User: A glutamine on a helix of my target, a DUF4878 domain-containing protein from Neisseria, sits among the side chains of a nanobody.

The target sequence: MRILSKSLSTLAVMMLVACSGHSPEDTAKDFTQKSYEGDAEAVIAMIHFPDQEKNKPGVEDMLNGKVKAAVSQQKAYADEYGGIDEISADPAVISGENNDAAQVEVHIRFKQGETKDDNVRLIKTDDGWKVRL

The starting nanobody: QVQLQESGGGLVQAGGSLRLSCAASGNTSSIKTTGWYRQAPGKEREFVASITSGGRTLYADSVKGRFTISRDNAKNTVYLQMNSLKPEDTAVYYCAVNLNKKTSGVLGFLYWGQGTQVTVSS

Co-folded model of the target and the binder:
Amino acid sequence: MRILSKSLSTLAVMMLVACSGHSPEDTAKDFTQKSYEGDAEAVIAMIHFPDQEKNKPGVEDMLNGKVKAAVSQQKAYADEYGGIDEISADPAVISGENNDAAQVEVHIRFKQGETKDDNVRLIKTDDGWKVRL
Amino acid sequence: QVQLQESGGGLVQAGGSLRLSCAASGNTSSIKTTGWYRQAPGKEREFVASITSGGRTLYADSVKGRFTISRDNAKNTVYLQMNSLKPEDTAVYYCAVNLNKKTSGVLGFLYWGQGTQVTVSS
């Protein structure tokens, strides 16, 4: 009888599709890398905007503009030190009643030898892990 | 908890100078970095310069050597001295601060002023 197997396969497929960016650690590293590369569009796509702010006219556009400005600063910082050489992440610290909040420490080495540590906060959504500002 | 007021914009000829001011009020002791950003019509807002509470500065390549950021702690005011201005420097200039708060990297939150117009005529 394959109904239980199909249920497990369906759950695994949903997990695979819902986690295309995968773990909170992978999301945090990708967010950090895209930020320092100046890829504001990719960064914006990873951010969870609070529902209250989404309901106000023009707020999402204003927040996107502010994120674009901040990402340009991240790129200027990385360029000062020759760009990213290596990114790594510590295991996520999971919290919340439904294990739906995470914090990830991300470690960056730049090509000129400078290092930086960033903390990334995340929340699990129906579309996978998203960054909480 | 922090309010910012930009001033010092205006119309200037190419090659001229302007000094922008960003006066902060409210809970200013929590400010870690103050930055200047600009947005020209039809373009994305971009980083110009920043200064940390410790005095470390960072500049966009397009303004290095022409712009200088500085801080007067007694007045809670950050300045942007803009020299050798070019028509491509025409934009609304915004100041913003990043606070000492546990948030996702430098993108956590920025408190923004309302902006001041700089127009550089050729």

How do they meet?

Expert: Every structure and binding effect discussed here is a computed prediction, not a measurement. That glutamine is Gln73, numbering each chain sequentially, and it hydrogen-bonds to binder Tyr37 and Ser50. The binder's framework lies along the same helix, with Glu44 and Lys64 forming salt bridges to target Lys68 and Glu80. The CDR3 loop reaches target Phe31 and the strand around Asn119.

User: How does p.Gly105Leu in CDR3 look for binding?

Expert: The glycine makes a backbone hydrogen bond with target Asn119. The mutation looks promising: predicted binding improves, and this mutant becomes the incumbent. Leu105 rests against target Gln73 and Gln74, although binder Ser104 loses its hydrogen bonds to target Arg121 and Arg132. The added packing probably outweighs the lost bonds.

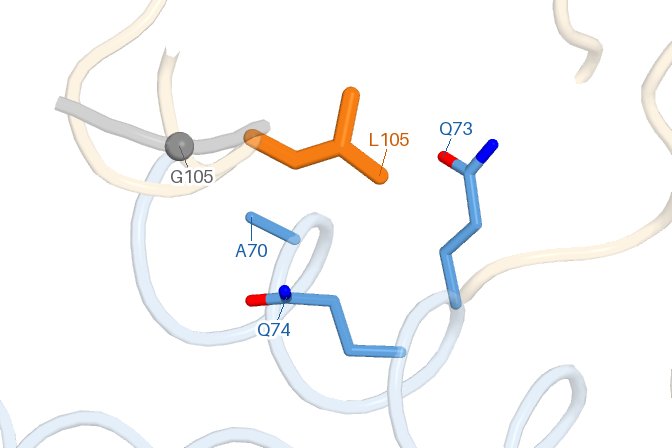
Position 105 in p.Gly105Leu, with the old residue in gray overlaid on the new in orange, and target Ala70, Gln73 and Gln74 in blue. These views use one predicted model apiece and draw its polar contacts as dashes; the discussion ignores those that don't recur across predictions.

User: Does p.Leu58Ile with p.Thr103His favour or disfavour binding?

Expert: Leu58 in CDR2 lies against target Ala76, Tyr77 and Glu80, while Thr103 in CDR3 grazes target Asn119. The pair strongly disfavours predicted binding, and no reliable bound arrangement emerges. Isoleucine branches closer to the backbone and may fit the helix poorly, but either mutation could be responsible.

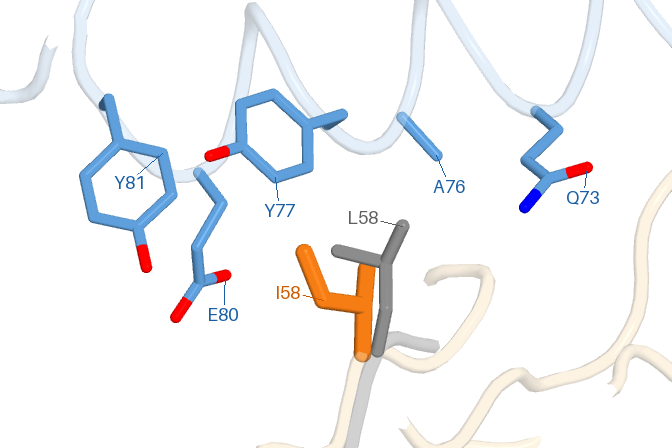
The p.Leu58Ile site beside target Ala76, Tyr77 and Glu80.

User: How do p.Leu58Tyr and p.Leu107Arg affect the thermodynamic favourability of binding?

Expert: Leu58 covers that helical patch, and Leu107 in CDR3 contacts target Phe31 and Val131. Computed favourability goes down sharply, and the binder's placement becomes uncertain. A ring may crowd the helix, and arginine brings charge to a nonpolar surface, though this mutant cannot separate the two.

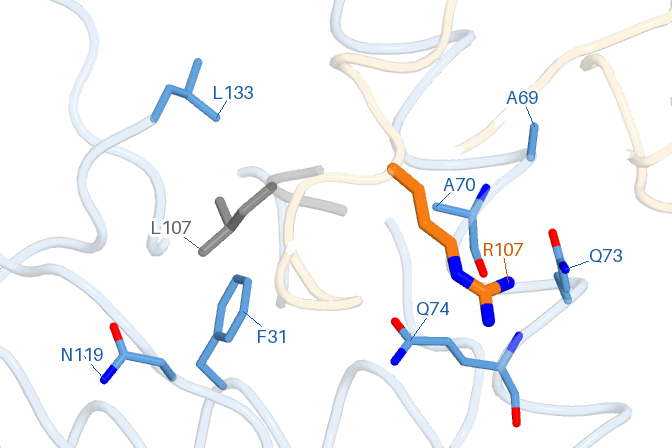
The p.Leu107Arg mutation, overlaid on the earlier pose, near target Phe31, Ala70 and Leu133.

User: I need a binder at least as good as the incumbent. Does p.Val106Ile with p.Leu107Asp clear that bar?

Expert: Binder Val106 touches target Phe31 and Val43, and binder Leu107 touches target Phe31 and Val131. No, the mutant is predicted to fall short. Ile106 finds target Val67 and Leu133, but Asp107 only brushes target Arg121. Trading a hydrophobic contact for a poorly partnered charge is the likely cost.

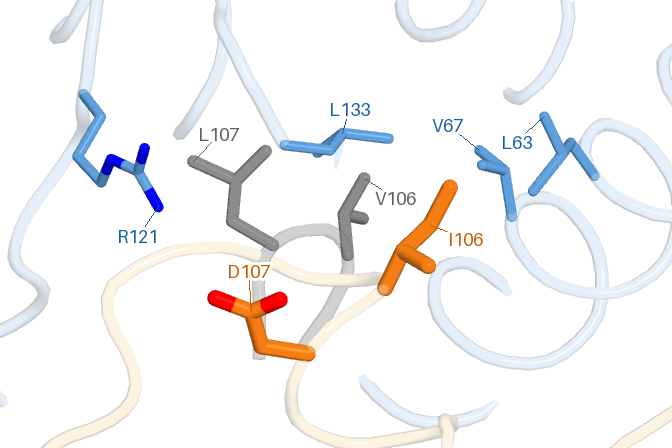
Mutations p.Val106Ile and p.Leu107Asp, with the old binder overlaid on the new pose, near target Val67, Arg121 and Leu133.

User: If p.Ser104Asn were built, would it beat the incumbent?

Expert: Ser104 in CDR3 makes glancing contact with target Phe31, Gln74 and Asp118. Probably not; the two are predicted to be about even. Asn104 hydrogen-bonds to target Ser35 and Gln74 and adds a backbone hydrogen bond with Asp118. These bonds may only repay the cost of stripping water from the polar groups.

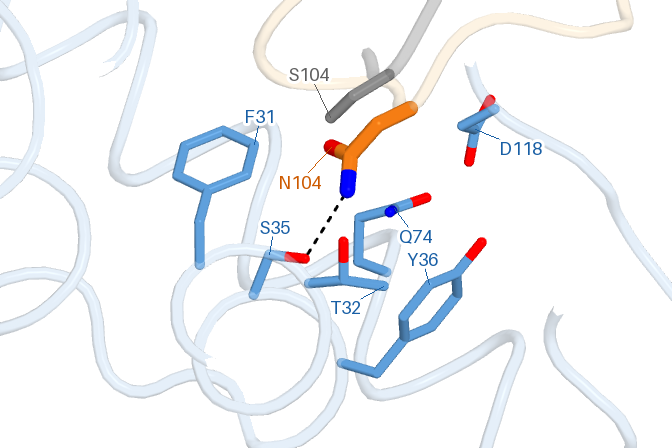
The p.Ser104Asn site among target Ser35, Gln74 and Asp118.

User: Evaluate the effect of p.Ser50Thr with p.Thr103Gln on affinity.

Expert: Ser50 in CDR2 hydrogen-bonds to target Gln73, and binder Thr103 skims target Asn119. There is no discernible effect on predicted affinity. Thr50 packs against target Gln73 in place of the bond, and Gln103 stays at the fringe of the strand, which suggests an even exchange.

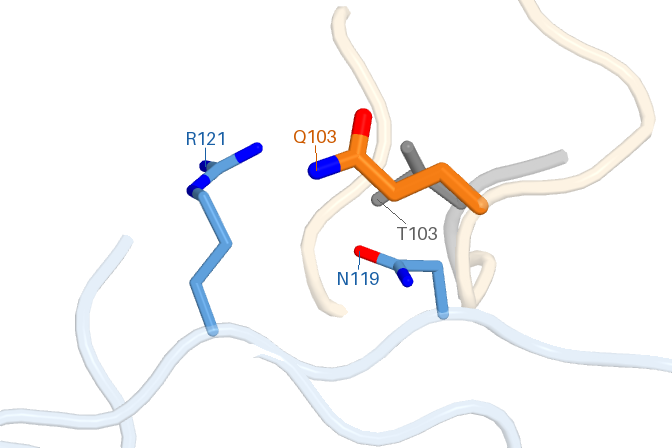
The p.Thr103Gln site next to target Asn119 and Arg121.

User: How does p.Leu58Phe with p.Ser104Ala look?

Expert: Binder Leu58 sits on target Ala76, Tyr77 and Glu80, whereas Ser104 has only light contacts. Very poor: predicted binding deteriorates greatly, leaving no dependable pose to inspect. The rigid ring is a plausible cause, but the alanine is not ruled out.

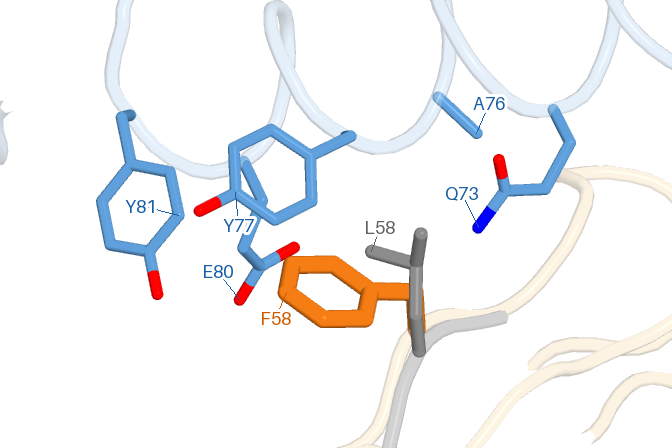
The p.Leu58Phe site facing target Ala76, Tyr77 and Glu80.

User: Comment on whether p.Leu58Tyr alone favours binding.

Expert: It replaces the same leucine on the target helix and nothing else. It heavily disfavours modelled binding, and the complex cannot be placed with confidence. This mutation is therefore damaging even without arginine at binder position 107. The patch seems to suit leucine's size and shape.

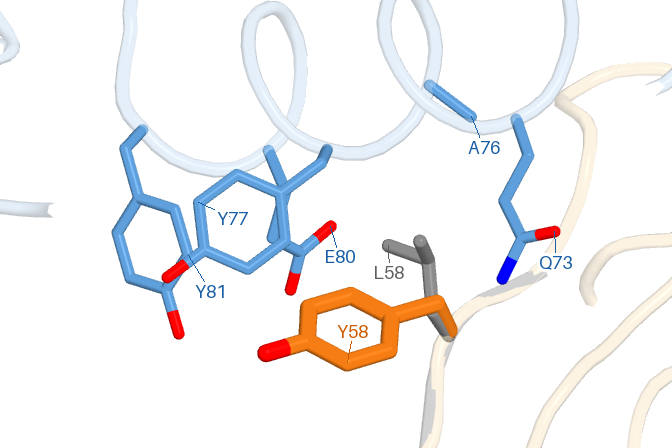
The p.Leu58Tyr mutation, overlaid on the earlier pose, by target Ala76, Tyr77 and Glu80.

User: What happens to the favourability of binding with p.Arg56Trp and p.Ser104Gly?

Expert: Arg56 in CDR2 hydrogen-bonds to target Tyr81, and binder Ser104 lightly meets target Phe31, Gln74 and Asp118. Predicted favourability goes down steeply, with no trustworthy new contacts. Tryptophan may be too bulky here, or glycine may loosen CDR3.

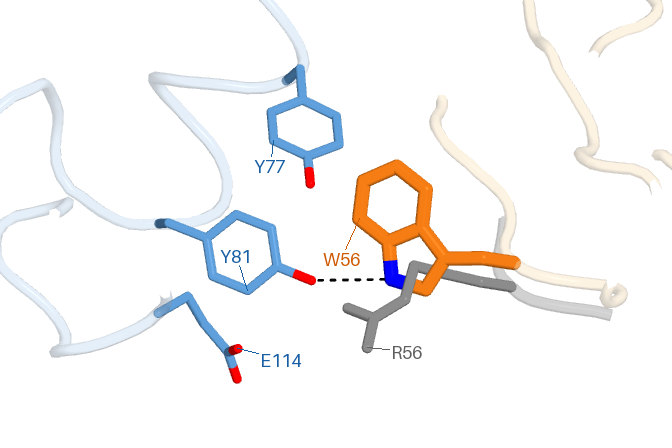
The p.Arg56Trp site near target Tyr77, Tyr81 and Glu114.

User: Is p.Arg56Lys with p.Ser104Asn at least as good as the incumbent?

Expert: These replace the same arginine, bonded to target Tyr81, and the same lightly engaged serine. Yes, the mutant roughly matches it in predicted binding, so the incumbent stays. Lys56 keeps the hydrogen bond, and Asn104 again bonds to target Ser35, Gln74 and Asp118. Lysine appears to be an adequate substitute as a long, flexible donor.

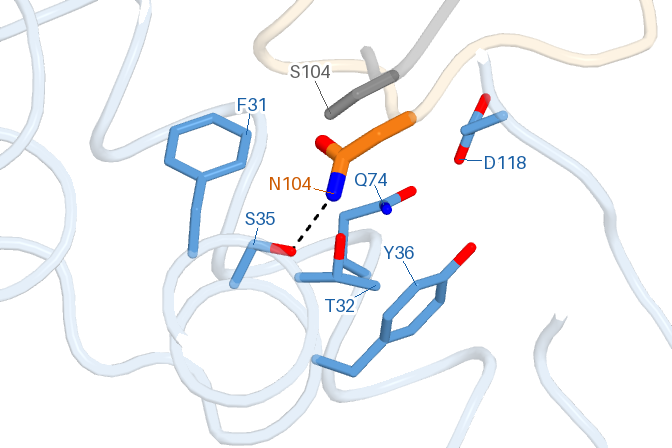
The p.Ser104Asn mutation with target Ser35, Gln74 and Asp118 around it.

User: Would a mutant carrying p.Ser104Asn and p.Val106Pro beat the incumbent?

Expert: Binder Ser104 is loosely engaged, while Val106 leans on target Phe31 and Val43. Probably not; it is expected to fall short. Pro106 contacts target Ala70 instead, Asn104 bonds to target Thr32 and Gln74, and binder Leu105 leaves target Gln73. Since the asparagine alone is neutral, proline is the likelier cause, perhaps by bending the loop.

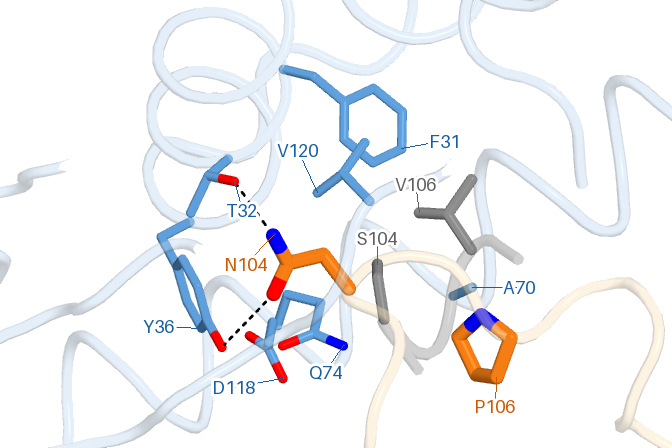
Mutations p.Val106Pro and p.Ser104Asn near target Phe31, Thr32, Ala70 and Gln74.

User: Evaluate p.Lys101Glu with p.Val106Ile for affinity.

Expert: Lys101 in CDR3 has no lasting contact, and binder Val106 touches target Phe31 and Val43. Predicted affinity increases, and both mutations pass into the incumbent. Ile106 nestles among target Phe31, Val67, Ala70, Val71 and Gln74, while Glu101 stays unengaged. Fuller packing of this largely hydrophobic patch is the likely reason, though the charge reversal could contribute.

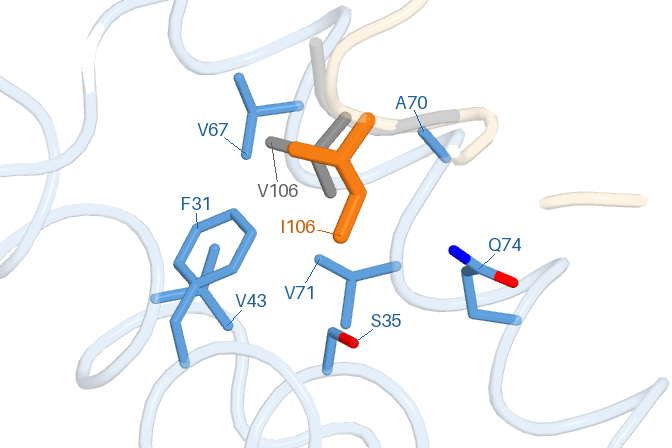
The p.Val106Ile site among target Phe31, Val67, Ala70 and Val71.

User: How do p.Ser50Leu and p.Leu58His look together?

Expert: Binder Ser50 bonds to target Gln73, and binder Leu58 covers target Ala76, Tyr77 and Glu80. Very poor: computed binding deteriorates severely, and no convincing pose remains. Leucine cannot make the serine's hydrogen bond, and histidine puts a polar ring where an aliphatic chain fits. Either could matter.

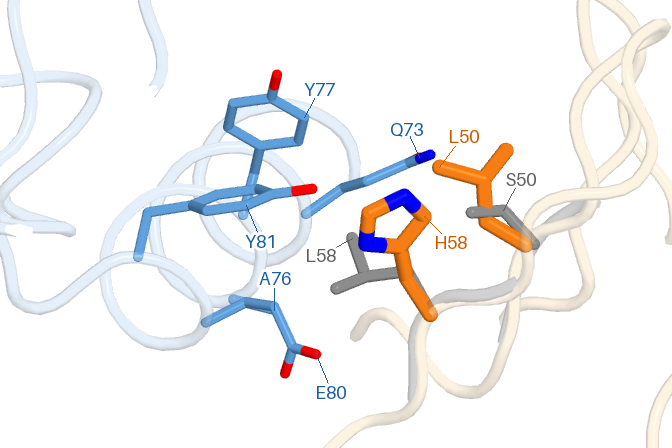
Mutations p.Leu58His and p.Ser50Leu, overlaid on the earlier pose, by target Gln73, Ala76 and Tyr77.

User: Does p.Arg56Lys with p.Phe109Met favour or disfavour binding?

Expert: In the present incumbent, neither Arg56 nor CDR3's Phe109 holds a steady contact. The pair favours predicted binding, and both are carried forward. Lys56 hydrogen-bonds to target Tyr81 and forms a salt bridge with target Glu114. Met109 settles on target Ala70, as does binder Leu105. Both charge pairing and packing may help, and the lysine cannot take sole credit, especially as the earlier mutant containing it only draws level.

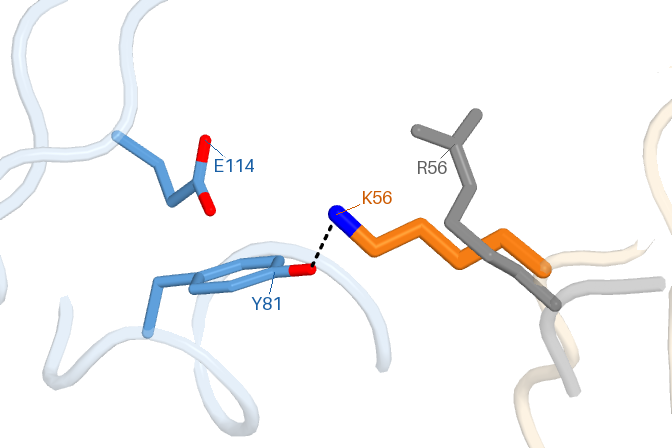
The p.Arg56Lys site beside target Tyr81 and Glu114.

User: How is the favourability of binding affected by p.Leu58Phe with p.Ile106Phe?

Expert: Binder Leu58 rests on its helical patch, and Ile106 on target Phe31, Val67, Ala70 and Val71. Modelled favourability goes down a long way. Phe58 exchanges target Ala76 for Tyr81, and Phe106 exchanges target Val67 for Gln74. Binder Lys56 switches from target Glu114 to Glu80, and binder Lys102 loses its backbone bond to target Asn119. The larger rings seem to push their neighbours out of position.

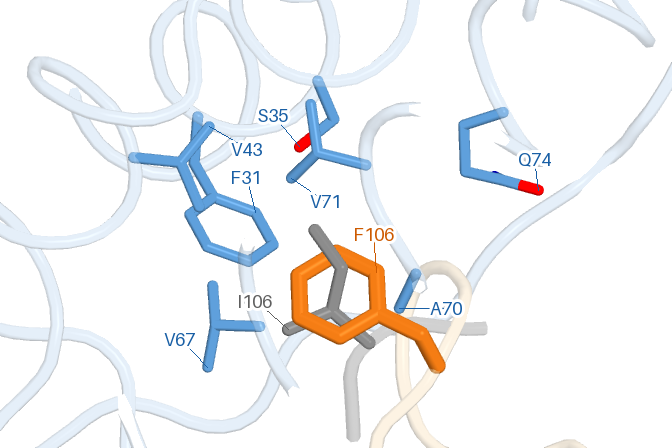
The p.Ile106Phe site among target Phe31, Val67, Val71 and Gln74.

User: Does p.Ile106Pro with p.Met109Phe at least match the incumbent?

Expert: Binder Ile106 fills the patch around target Phe31 and Val67, and binder Met109 touches target Ala70. No, predicted binding falls short. Pro106 merely grazes target Ala70 and Gln74, Phe109 finds no stable partner, and binder Leu105 slips from target Gln73 and Gln74 to Phe31. Lost hydrophobic packing probably explains the decline.

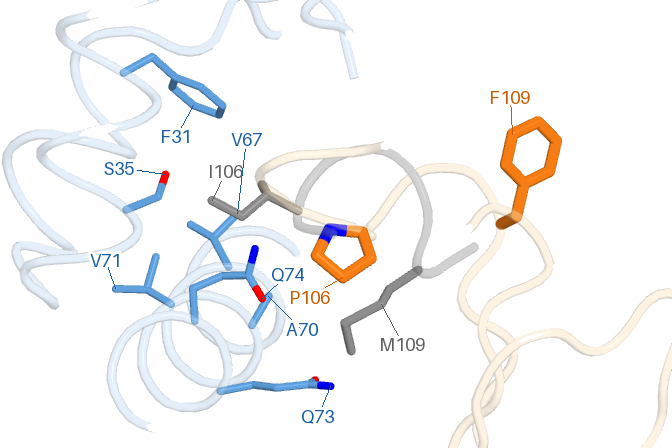
Mutations p.Ile106Pro and p.Met109Phe near target Phe31, Val67, Ala70 and Gln74.

User: If built, would p.Lys102Gly with p.Leu105Gly beat the incumbent?

Expert: Lys102 in CDR3 has a salt bridge to target Glu105 and a backbone bond to target Asn119. Binder Leu105 lies on target Ala70, Gln73 and Gln74. Probably not; it is predicted to fall far short. Gly102 scarcely reaches target Asp118, Gly105 keeps no regular contact, and binder Ile106 and Leu107 lose target Val67 and Val120, respectively. The glycines likely both remove anchors and make the loop more costly to order.

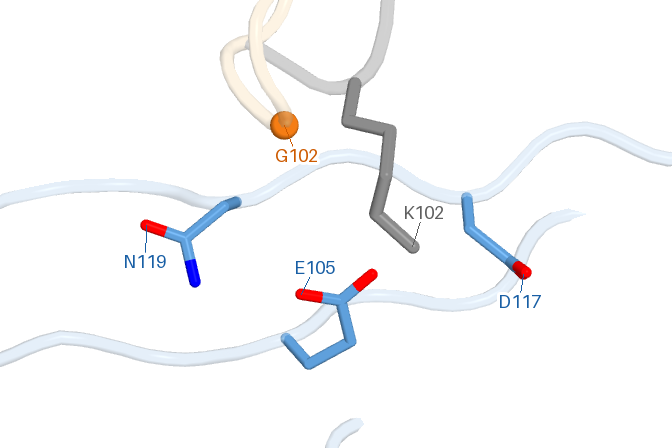
The p.Lys102Gly site opposite target Glu105, Asp117 and Asn119.

User: Which design comes out best overall?

Expert: The one combining p.Arg56Lys, p.Lys101Glu, p.Gly105Leu, p.Val106Ile and p.Phe109Met. Its predicted binding is far better than that of the start, and its interface is modelled with confidence.

Its sequence: QVQLQESGGGLVQAGGSLRLSCAASGNTSSIKTTGWYRQAPGKEREFVASITSGGKTLYADSVKGRFTISRDNAKNTVYLQMNSLKPEDTAVYYCAVNLNEKTSLILGMLYWGQGTQVTVSS

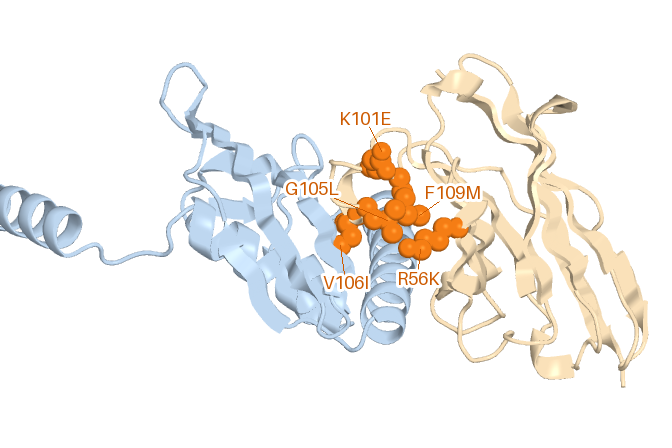
The whole final complex, with the target in pale blue, the binder in pale orange and the side chains that differ from the start as orange spheres.

User: What does this target want from a binder?

Expert: The predictions favour a run of aliphatic side chains in CDR3: Leu105 against target Ala70, Gln73 and Gln74, Ile106 against target Phe31, Val67 and Val71, Leu107 against target Val120, Val131 and Leu133, and Met109 against target Ala70. In CDR2 they favour Leu58 on target Ala76, Tyr77 and Glu80, since every mutant replacing it fares far worse, though only tyrosine is tested alone.

Around that packing, the favoured design pairs charges: binder Lys56, Lys64 and Lys102 meet target Glu114, Glu80 and Glu105, and binder Glu44 meets target Lys68. Framework Tyr37, Arg45, Phe47 and Trp112 also line the helix, but no mutant probes them.

The predictions argue against rings at binder position 58 and, with the caution due to paired mutations, against tryptophan at 56, proline or phenylalanine at 106, charge at 107, and glycine at 102, 104 or 105. Extra hydrogen bonds from position 104 bring no predicted gain, so well-fitted hydrophobic packing appears to count for more here.